The target was a MOSC domain-containing protein from a Myxococcales bacterium, possibly a single domain of the full protein. The site combined strands, loops and short helical stretches, with acidic side chains set among nonpolar ones.

Target sequence: MTSVDRASPSFAALEEAWSAQDGARTGAIELLVARLGGGDHRCLTEAELCPERGLIGDRWERGEQPSLGRQITLMDVRVAQLVCAGKEMHLSGDNLLVDLDLSEVALPVGSDLRVGSVCLRVTQEPHRGCKIFAARFGLDALKWVNWRAHRPRRLRGVNCQVITGGTVEIGDCLRR

Starting 70-residue minibinder: GKFPKITAEELREFQEKMDGRAFRKFLRELPELAKKRKLTREEAREFRRKKMRQFFEKFRQLNKKKEEKR

Modelled complex:
């Protein structure tokens, strides 16, 4: 059986599993994804990030009017693990799955995340679940990541802009 | 040192067969190991790259042995 045949998680199961999460954040990039278009994704072991082009090879750089406020998406890997529930982790469509607290308290808009020469800045553009997210992970997962009580936690993820470019790799630890 | 290339299919198989928990545990231990060695940030990054390369190579060897047993 492939991961696409797995059942979608319930709201209650997600909340219980999330409430049980524990452990210090490492900042590690656990998955890197270029979105190729049409729902196709390429999982990468390394990626070049560029202020003008975003993640090289990602569909953002091919957009007619790409918004720098939505140039790079990050999602907390602990949330991604729960909503994917055994499905392929790249299905969220985020560029970086990272082991970071992406809450507004921990990572206010305008915060910088760094590794090597790379600097990513959290933008004010919200990253919220949509119909495509629900199609991939079910309505309960969509409701859960968008739940008002969880809004400050930014469970669906955050948008970033590349301020300083460079290469990132799986295992790199982003830090404020 | 460059991170060894793996295909998207190999990465997907890794995540499906090994549970992301084992991979996250491995990644979470690396910063503490680098700290014990008093590495600079750049040295710690190279240390992590080396350990990541070793981890994926071990994973490939385990999968190769499974394929040969079939």
């Amino acid at each position: 059986m492939t991961s696409v045949d797995r059942a979608s998680p319930s709201f209650a199961a997600l909340e219980e599993a999330w409430s049980a999460q524990d452990g210090a954040r490492t900042g590690a990039i656990e998955l890197l994804v270029a979105r190729l278009g049409g729902g196709d994704h390429r999982c990468l072991t390394e990626a070049e990030l560029c202020p003008e082009r975003g993640l090289i090879g990602d569909r953002w750089e091919r957009g007619e009017q790409p918004s720098l406020g939505r140039q790079i998406t990050l999602m907390d890997v602990r949330v991604a693990q729960l909503v994917c529930a055994g499905k392929e982790m790249h299905l969220s469509g985020d560029n970086l799955l990272v082991d970071l607290d992406l809450s507004e308290v921990a990572l206010p808009v305008g915060s910088d995340l760094r590794v090597g020469s790379v600097c990513l800045r959290v933008t004010q553009e919200p990253h919220r679940g949509c119909k495509i997210f629900a199609a991939r992970f079910g309505l309960d997962a969509l409701k859960w990541v968008n739940w008002r009580a969880h809004r400050p936690r930014r469970l669906r993820g955050v948008n970033c802009q590349v301020i300083t470019g460079g290469t990132v790799e799986i295992g790199d630890c982003l830090r404020r | 040192g460059k991170f060894p290339k793996i295909t998207a299919e190999e990465l997907r198989e890794f995540q499906e067969k090994m549970d992301g928990r084992a991979f996250r545990k491995f990644l979470r231990e690396l910063p503490e190991l680098a700290k014990k060695r008093k590495l600079t940030r750049e040295e710690a990054r190279e240390f992590r790259r080396k350990k990541m390369r070793q981890f994926f190579e071990k994973f490939r060897q385990l999968n190769k042995k499974k394929e040969e047993k079939r």

All structures and binding effects were computed, and none was measured. Each design was made from the best one so far, the baseline, and compared with it. Mutations always refer to the binder.

## Design 1: F23Y and R45V

F23Y added a hydroxyl in helix 2, and R45V removed a charge from helix 3. The starting binder had no reliable pose, so neither original residue had assignable contacts. The variant was predicted to reduce affinity and was dropped. Its placement was also uncertain, leaving no structural explanation.

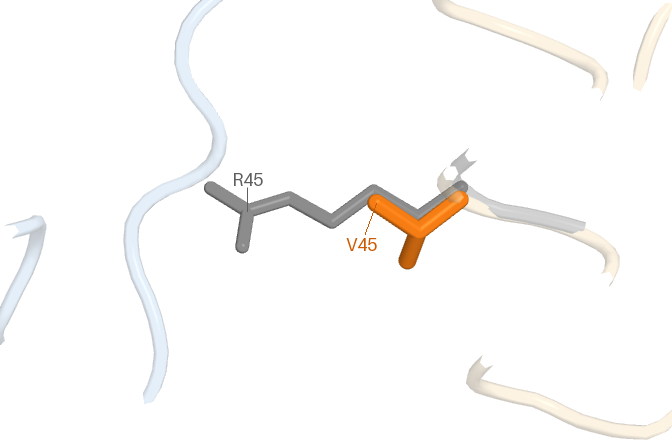
R45V, with the old binder overlaid on the new pose and no target residue near enough to draw; close-ups show old side chains in gray, new ones in orange and target residues in blue. Only one of the repeated predictions is pictured each time, with dashes for its possible hydrogen bonds; some don't hold up in repeat predictions, and the text doesn't count them.

## Design 2: L27F

L27F put an aromatic ring in helix 2, where the leucine's contacts were unknown. Modelled binding held about steady, and the baseline stood. F27 lay against target E30, I170 and G171, with no evident benefit.

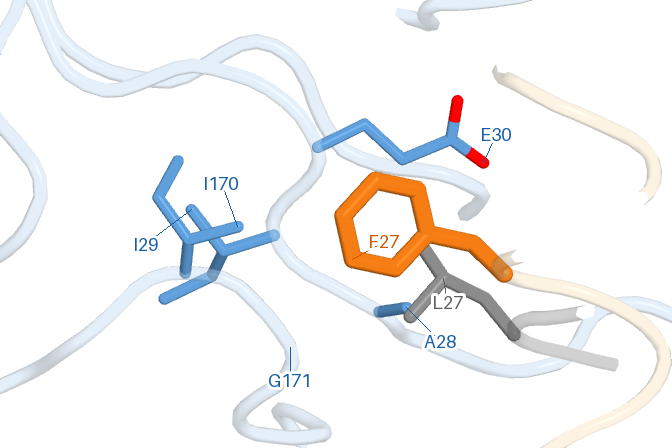
L27F with target A28, I29, E30, I170 and G171.

## Design 3: F3Y and R48I

F3Y altered the N-terminal loop, and R48I made a helix 3 position nonpolar. Neither original residue could be placed on the target. The prediction flagged a possible affinity loss, and both mutations were discarded. The pose remained too uncertain to suggest why.

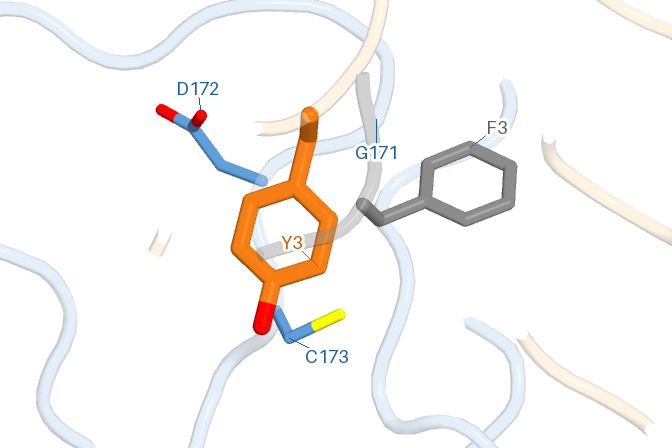
F3Y near target G171, D172 and C173, with the old binder overlaid on the new pose.

## Design 4: K5L and P31N

K5L replaced a loop lysine and P31N a helix 2 proline, neither with defined contacts. In complex with the target, the variant was predicted to enhance affinity greatly, and it became the baseline. The binder now had a credible pose: L5 rested on target T45, while N31 hydrogen-bonded to the backbone of target G171 and touched C173. Removing proline may also have steadied the helix, but the mutations' contributions were not separated.

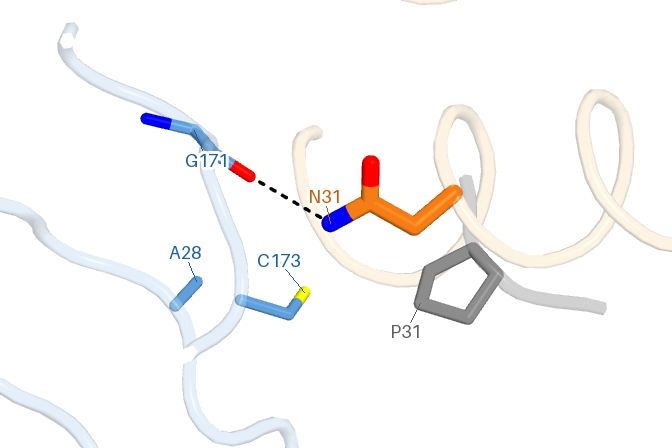
P31N with target A28, G171 and C173.

## Design 5: L5R

L5R placed a positive charge where leucine had rested on target T45. Binding rose in the model, and the mutation was carried forward. R5 formed a salt bridge with target E46, the likely source of the gain. Elsewhere, binder K35 moved clear of the like-charged target R175, and binder R41 lost contact with target V115 and D172.

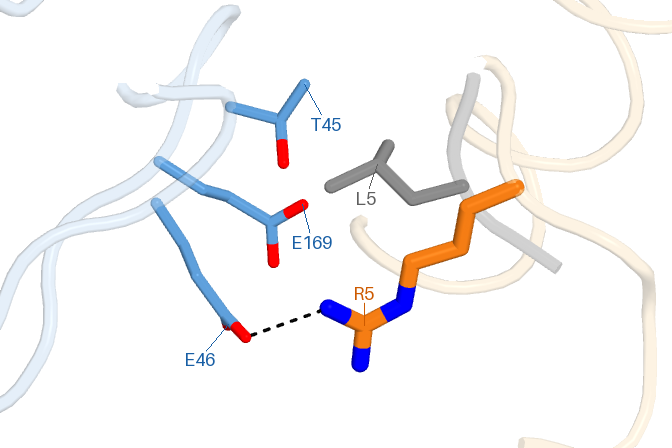
L5R with target T45, E46 and E169.

## Design 6: L11F and R41H

L11F enlarged a helix 1 residue touching target T45 and I170. R41H replaced a helix 3 arginine lying against target G116 and near the positive R175. The pair registered as probably neutral for predicted affinity and was not kept. F11 retained the leucine's partners, and the new histidine touched target V115 and G116, so the packing changed little.

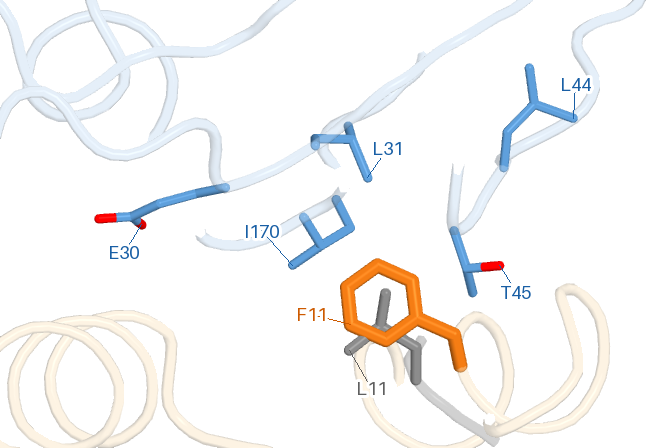
L11F with target E30, L31, L44, T45 and I170.

## Design 7: L11F, Q15R and G20N

L11F was combined with Q15R in helix 1 and G20N in helix 2. L11 had touched target T45 and I170, Q15 had hydrogen-bonded to the E30 backbone, and G20 had only grazed E30 and Q81. The variant was computed to enhance affinity, and all three mutations entered the baseline.

F11 and R15 preserved the earlier contacts, N20 reached target Q81 and M89, and binder R12 gained a hydrogen bond to target H90. Filling the space beside glycine may have helped, although no mutation was isolated.

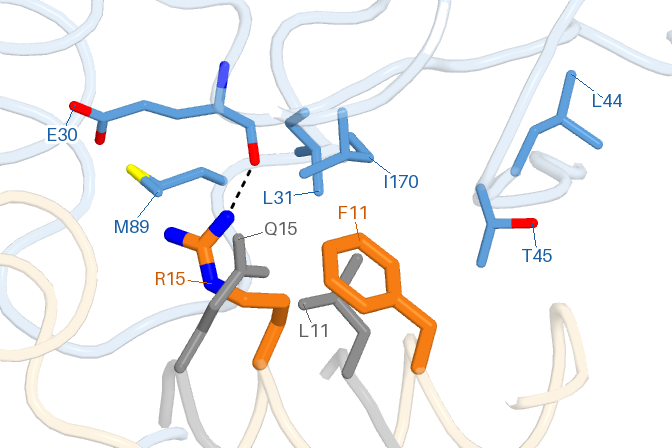
L11F and Q15R with target E30, L31, L44, T45, M89 and I170.

## Design 8: R21L and R24F

R21L and R24F made helix 2 more hydrophobic. R21 had only brushed target Q81, whereas R24 formed salt bridges with target E30 and D99 and a hydrogen bond with Q81, despite lying near the positive R78. Modelled binding dropped sharply, and the baseline was retained.

L21 touched target Q81, and F24 lay against E30, V77 and M89. Binder R28 picked up the salt bridge to target E30, but binder R12 and R15 lost polar contacts. Nonpolar packing probably could not replace the charge pairing of R24, though R21L may have contributed.

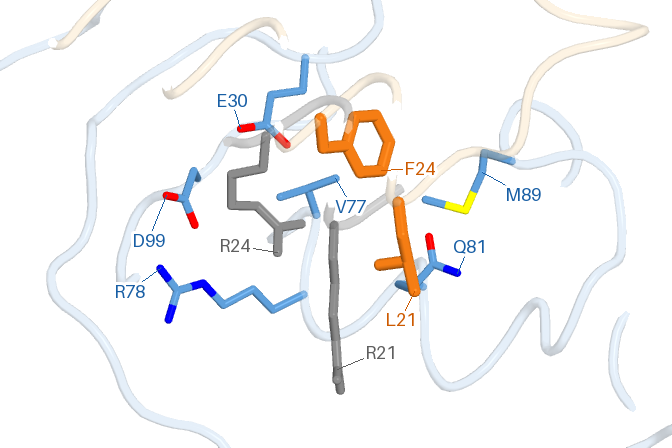
R24F and R21L with target E30, V77, R78, Q81, M89 and D99.

## Design 9: A8L

A8L enlarged a helix 1 alanine that lightly touched target C43, L44 and T45. The calculation pointed to a likely affinity loss, and alanine was kept. L8 pressed against target R42 and L44, and a greasy side chain may have been a poor neighbor for the charged arginine.

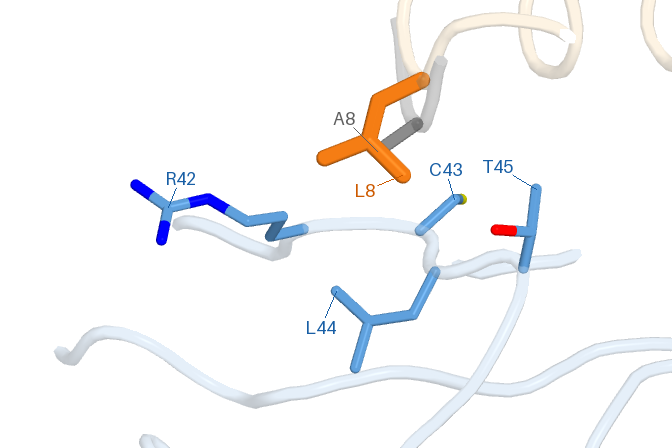
A8L with target R42, C43, L44 and T45.

## Design 10: K38G

K38G removed a loop side chain with no persistent target contact. The change was predicted to be affinity-neutral and was not adopted. G38 likewise stayed off the target, consistent with a position outside the interface.

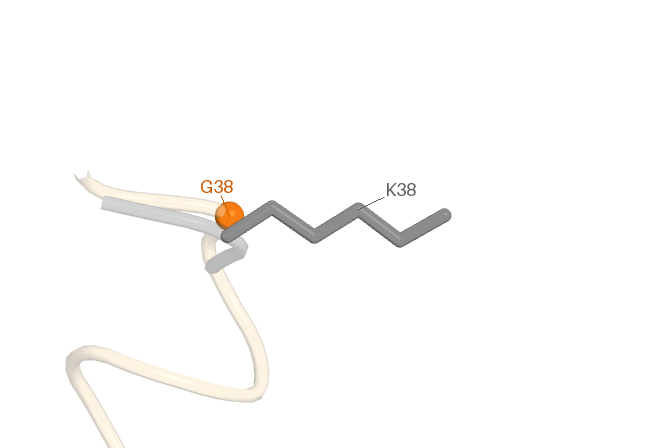
K38G, with no target residue near enough to draw.

## Design 11: I6Y, R12E and F23W

I6Y and F23W enlarged residues touching target T45 and target E30 and I170, respectively. R12E reversed the charge of a helix 1 residue that contacted target C43, hydrogen-bonded to H90 and paired with E88. Binding fell in the model, and the set was dropped.

Y6 stayed on target T45, and W23 touched I170 and hydrogen-bonded to the E30 backbone. E12 only skimmed target R42 and C43. Losing the arginine's network was a plausible cause, but the other mutations and shifts in neighboring contacts could also have mattered.

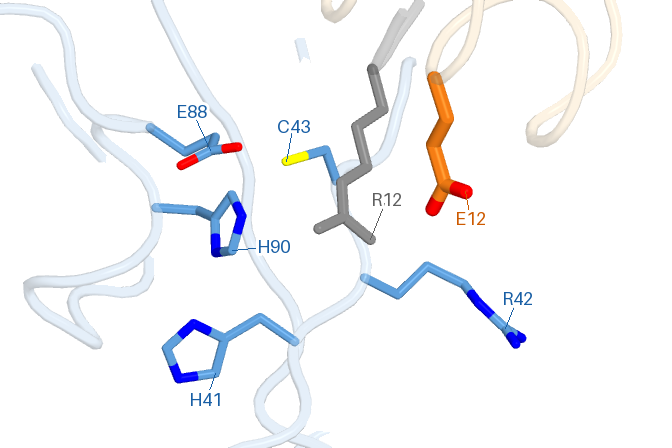
R12E with target H41, R42, C43, E88 and H90.

## Design 12: E16D and R48F

E16D shortened a helix 1 glutamate lying against the like-charged target E88. R48F replaced an arginine that touched target G171 and formed a salt bridge with D172. The prediction signalled a probable large affinity loss, and neither was kept.

D16 remained beside target E88, and F48 kept only the G171 contact. Binder R24 also lost its pairing with target D99. Removing the R48 charge from an acidic patch may have driven the decline, even though binder R41 and R45 gained salt bridges to target D172 and E169, respectively.

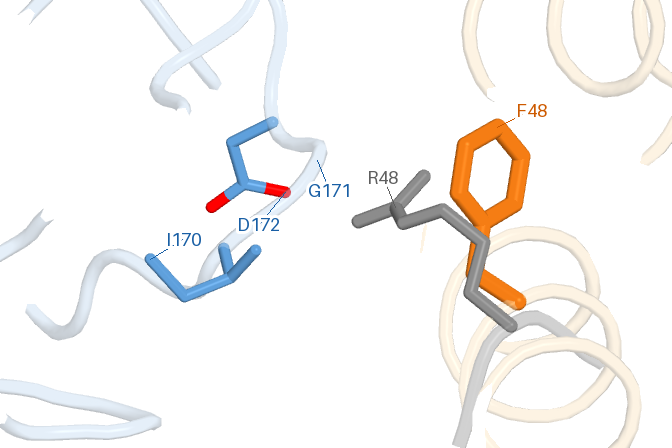
R48F with target I170, G171 and D172.

## Design 13: A8I and R28W

A8I replaced the alanine grazing target C43, L44 and T45, and R28W replaced a helix 2 arginine touching target T26. The variant was expected to reduce affinity and was set aside. I8 packed against target C43 and L44, and W28 stayed on T26. The contacts did not explain the decline, although it echoed the result for leucine at position 8.

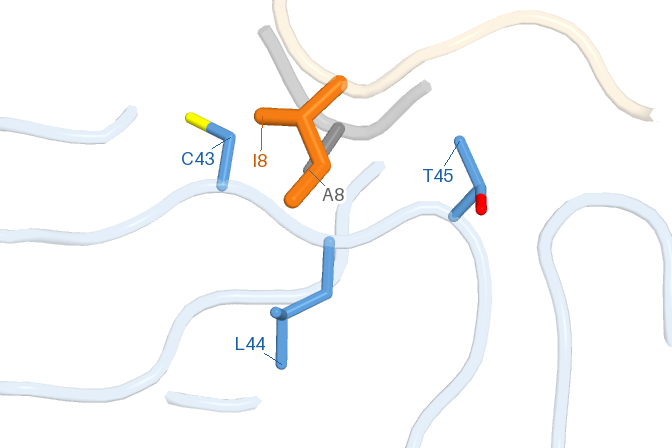
A8I with target C43, L44 and T45.

## Design 14: A8E and E16R

A8E put an acid in place of the same lightly contacting alanine, and E16R reversed the charge beside target E88. Modelled binding rose, and this design became the baseline.

E8 formed a salt bridge with target R42 and touched L44. R16 lay against target E88 without a salt bridge, but the like-charge pairing was gone. Binder F11 also reached target L31, and binder R12 hydrogen-bonded to the target H41 backbone. Better charge matching at either or both mutated positions probably explained the gain.

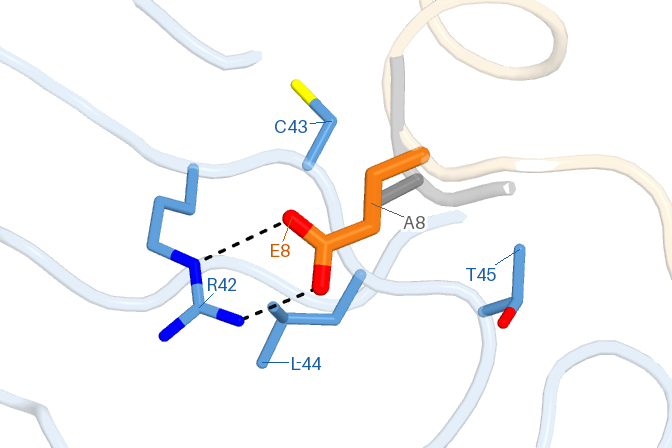
A8E with target R42, C43, L44 and T45.

## Design 15: R15L and R41Q

R15L replaced an arginine that hydrogen-bonded to the target E30 backbone and touched L31. R41Q neutralized the residue on target G116. The model indicated a possible affinity loss, and both arginines were retained. L15 only brushed target L31 and C43, and Q41 made slight contact with V115 and G116. Loss of the hydrogen bond, which glutamine had also supplied at position 15, may have contributed along with looser packing.

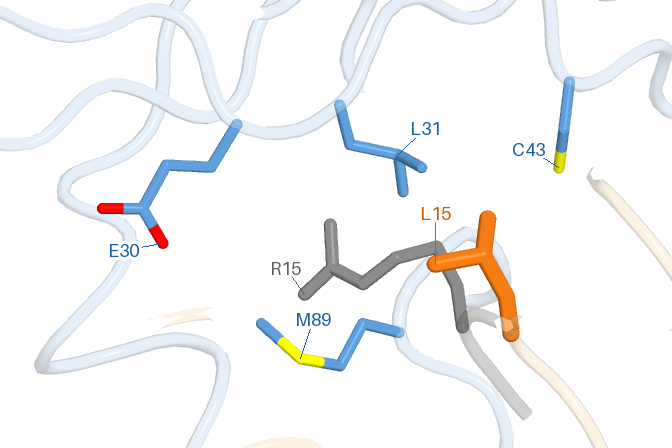
R15L with target E30, L31, C43 and M89.

## Design 16: R28K

R28K exchanged one basic residue for another at the contact with target T26. The variant was predicted to be affinity-neutral, and the baseline stood. K28 kept that contact, suggesting that either side chain served.

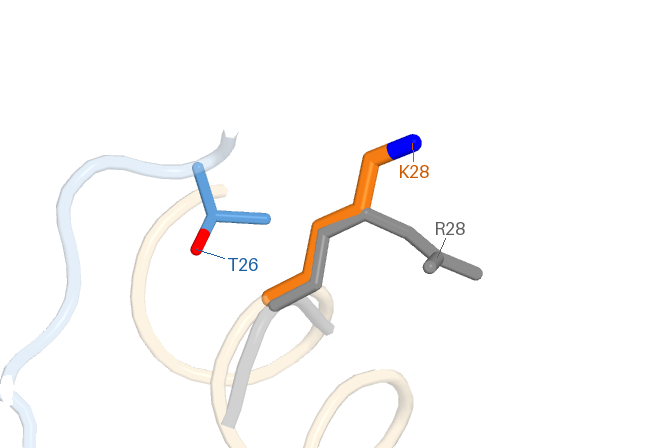
R28K with target T26.

## What the predictions favored

Design 14 was the best overall, with a confidently modelled interface and far better predicted binding than the start. It carried K5R, A8E, L11F, Q15R, E16R, G20N and P31N.

Final sequence: GKFPRITEEEFREFRRKMDNRAFRKFLRELNELAKKRKLTREEAREFRRKKMRQFFEKFRQLNKKKEEKR

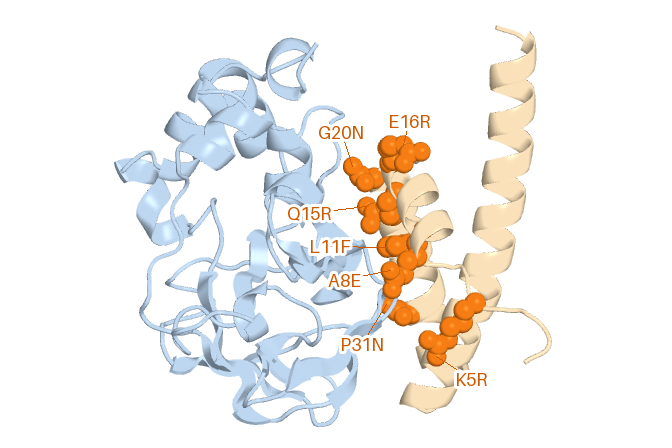
The final complex, with the target in pale blue, the binder in pale orange and side chains that differ from the start as orange spheres.

The predictions favored a binder that matched the target's charges. Binder arginines met target acids: R5 with E46, R12 with E88, R24 with E30 and D99, R45 and R48 with D172, and R49 with E169. Position 8 instead suited an acid facing target R42. Binder R15 and N31 supplied hydrogen bonds to the target backbone at E30 and G171, and N20 contacted target Q81 and M89. Nonpolar binder residues F11, F23, L27 and M52 covered the area around target I170 and G171.

The predictions disfavored large aliphatic residues at position 8 and, less certainly because these changes came in combinations, acids facing target E88 and nonpolar replacements for binder R15, R24 or R48.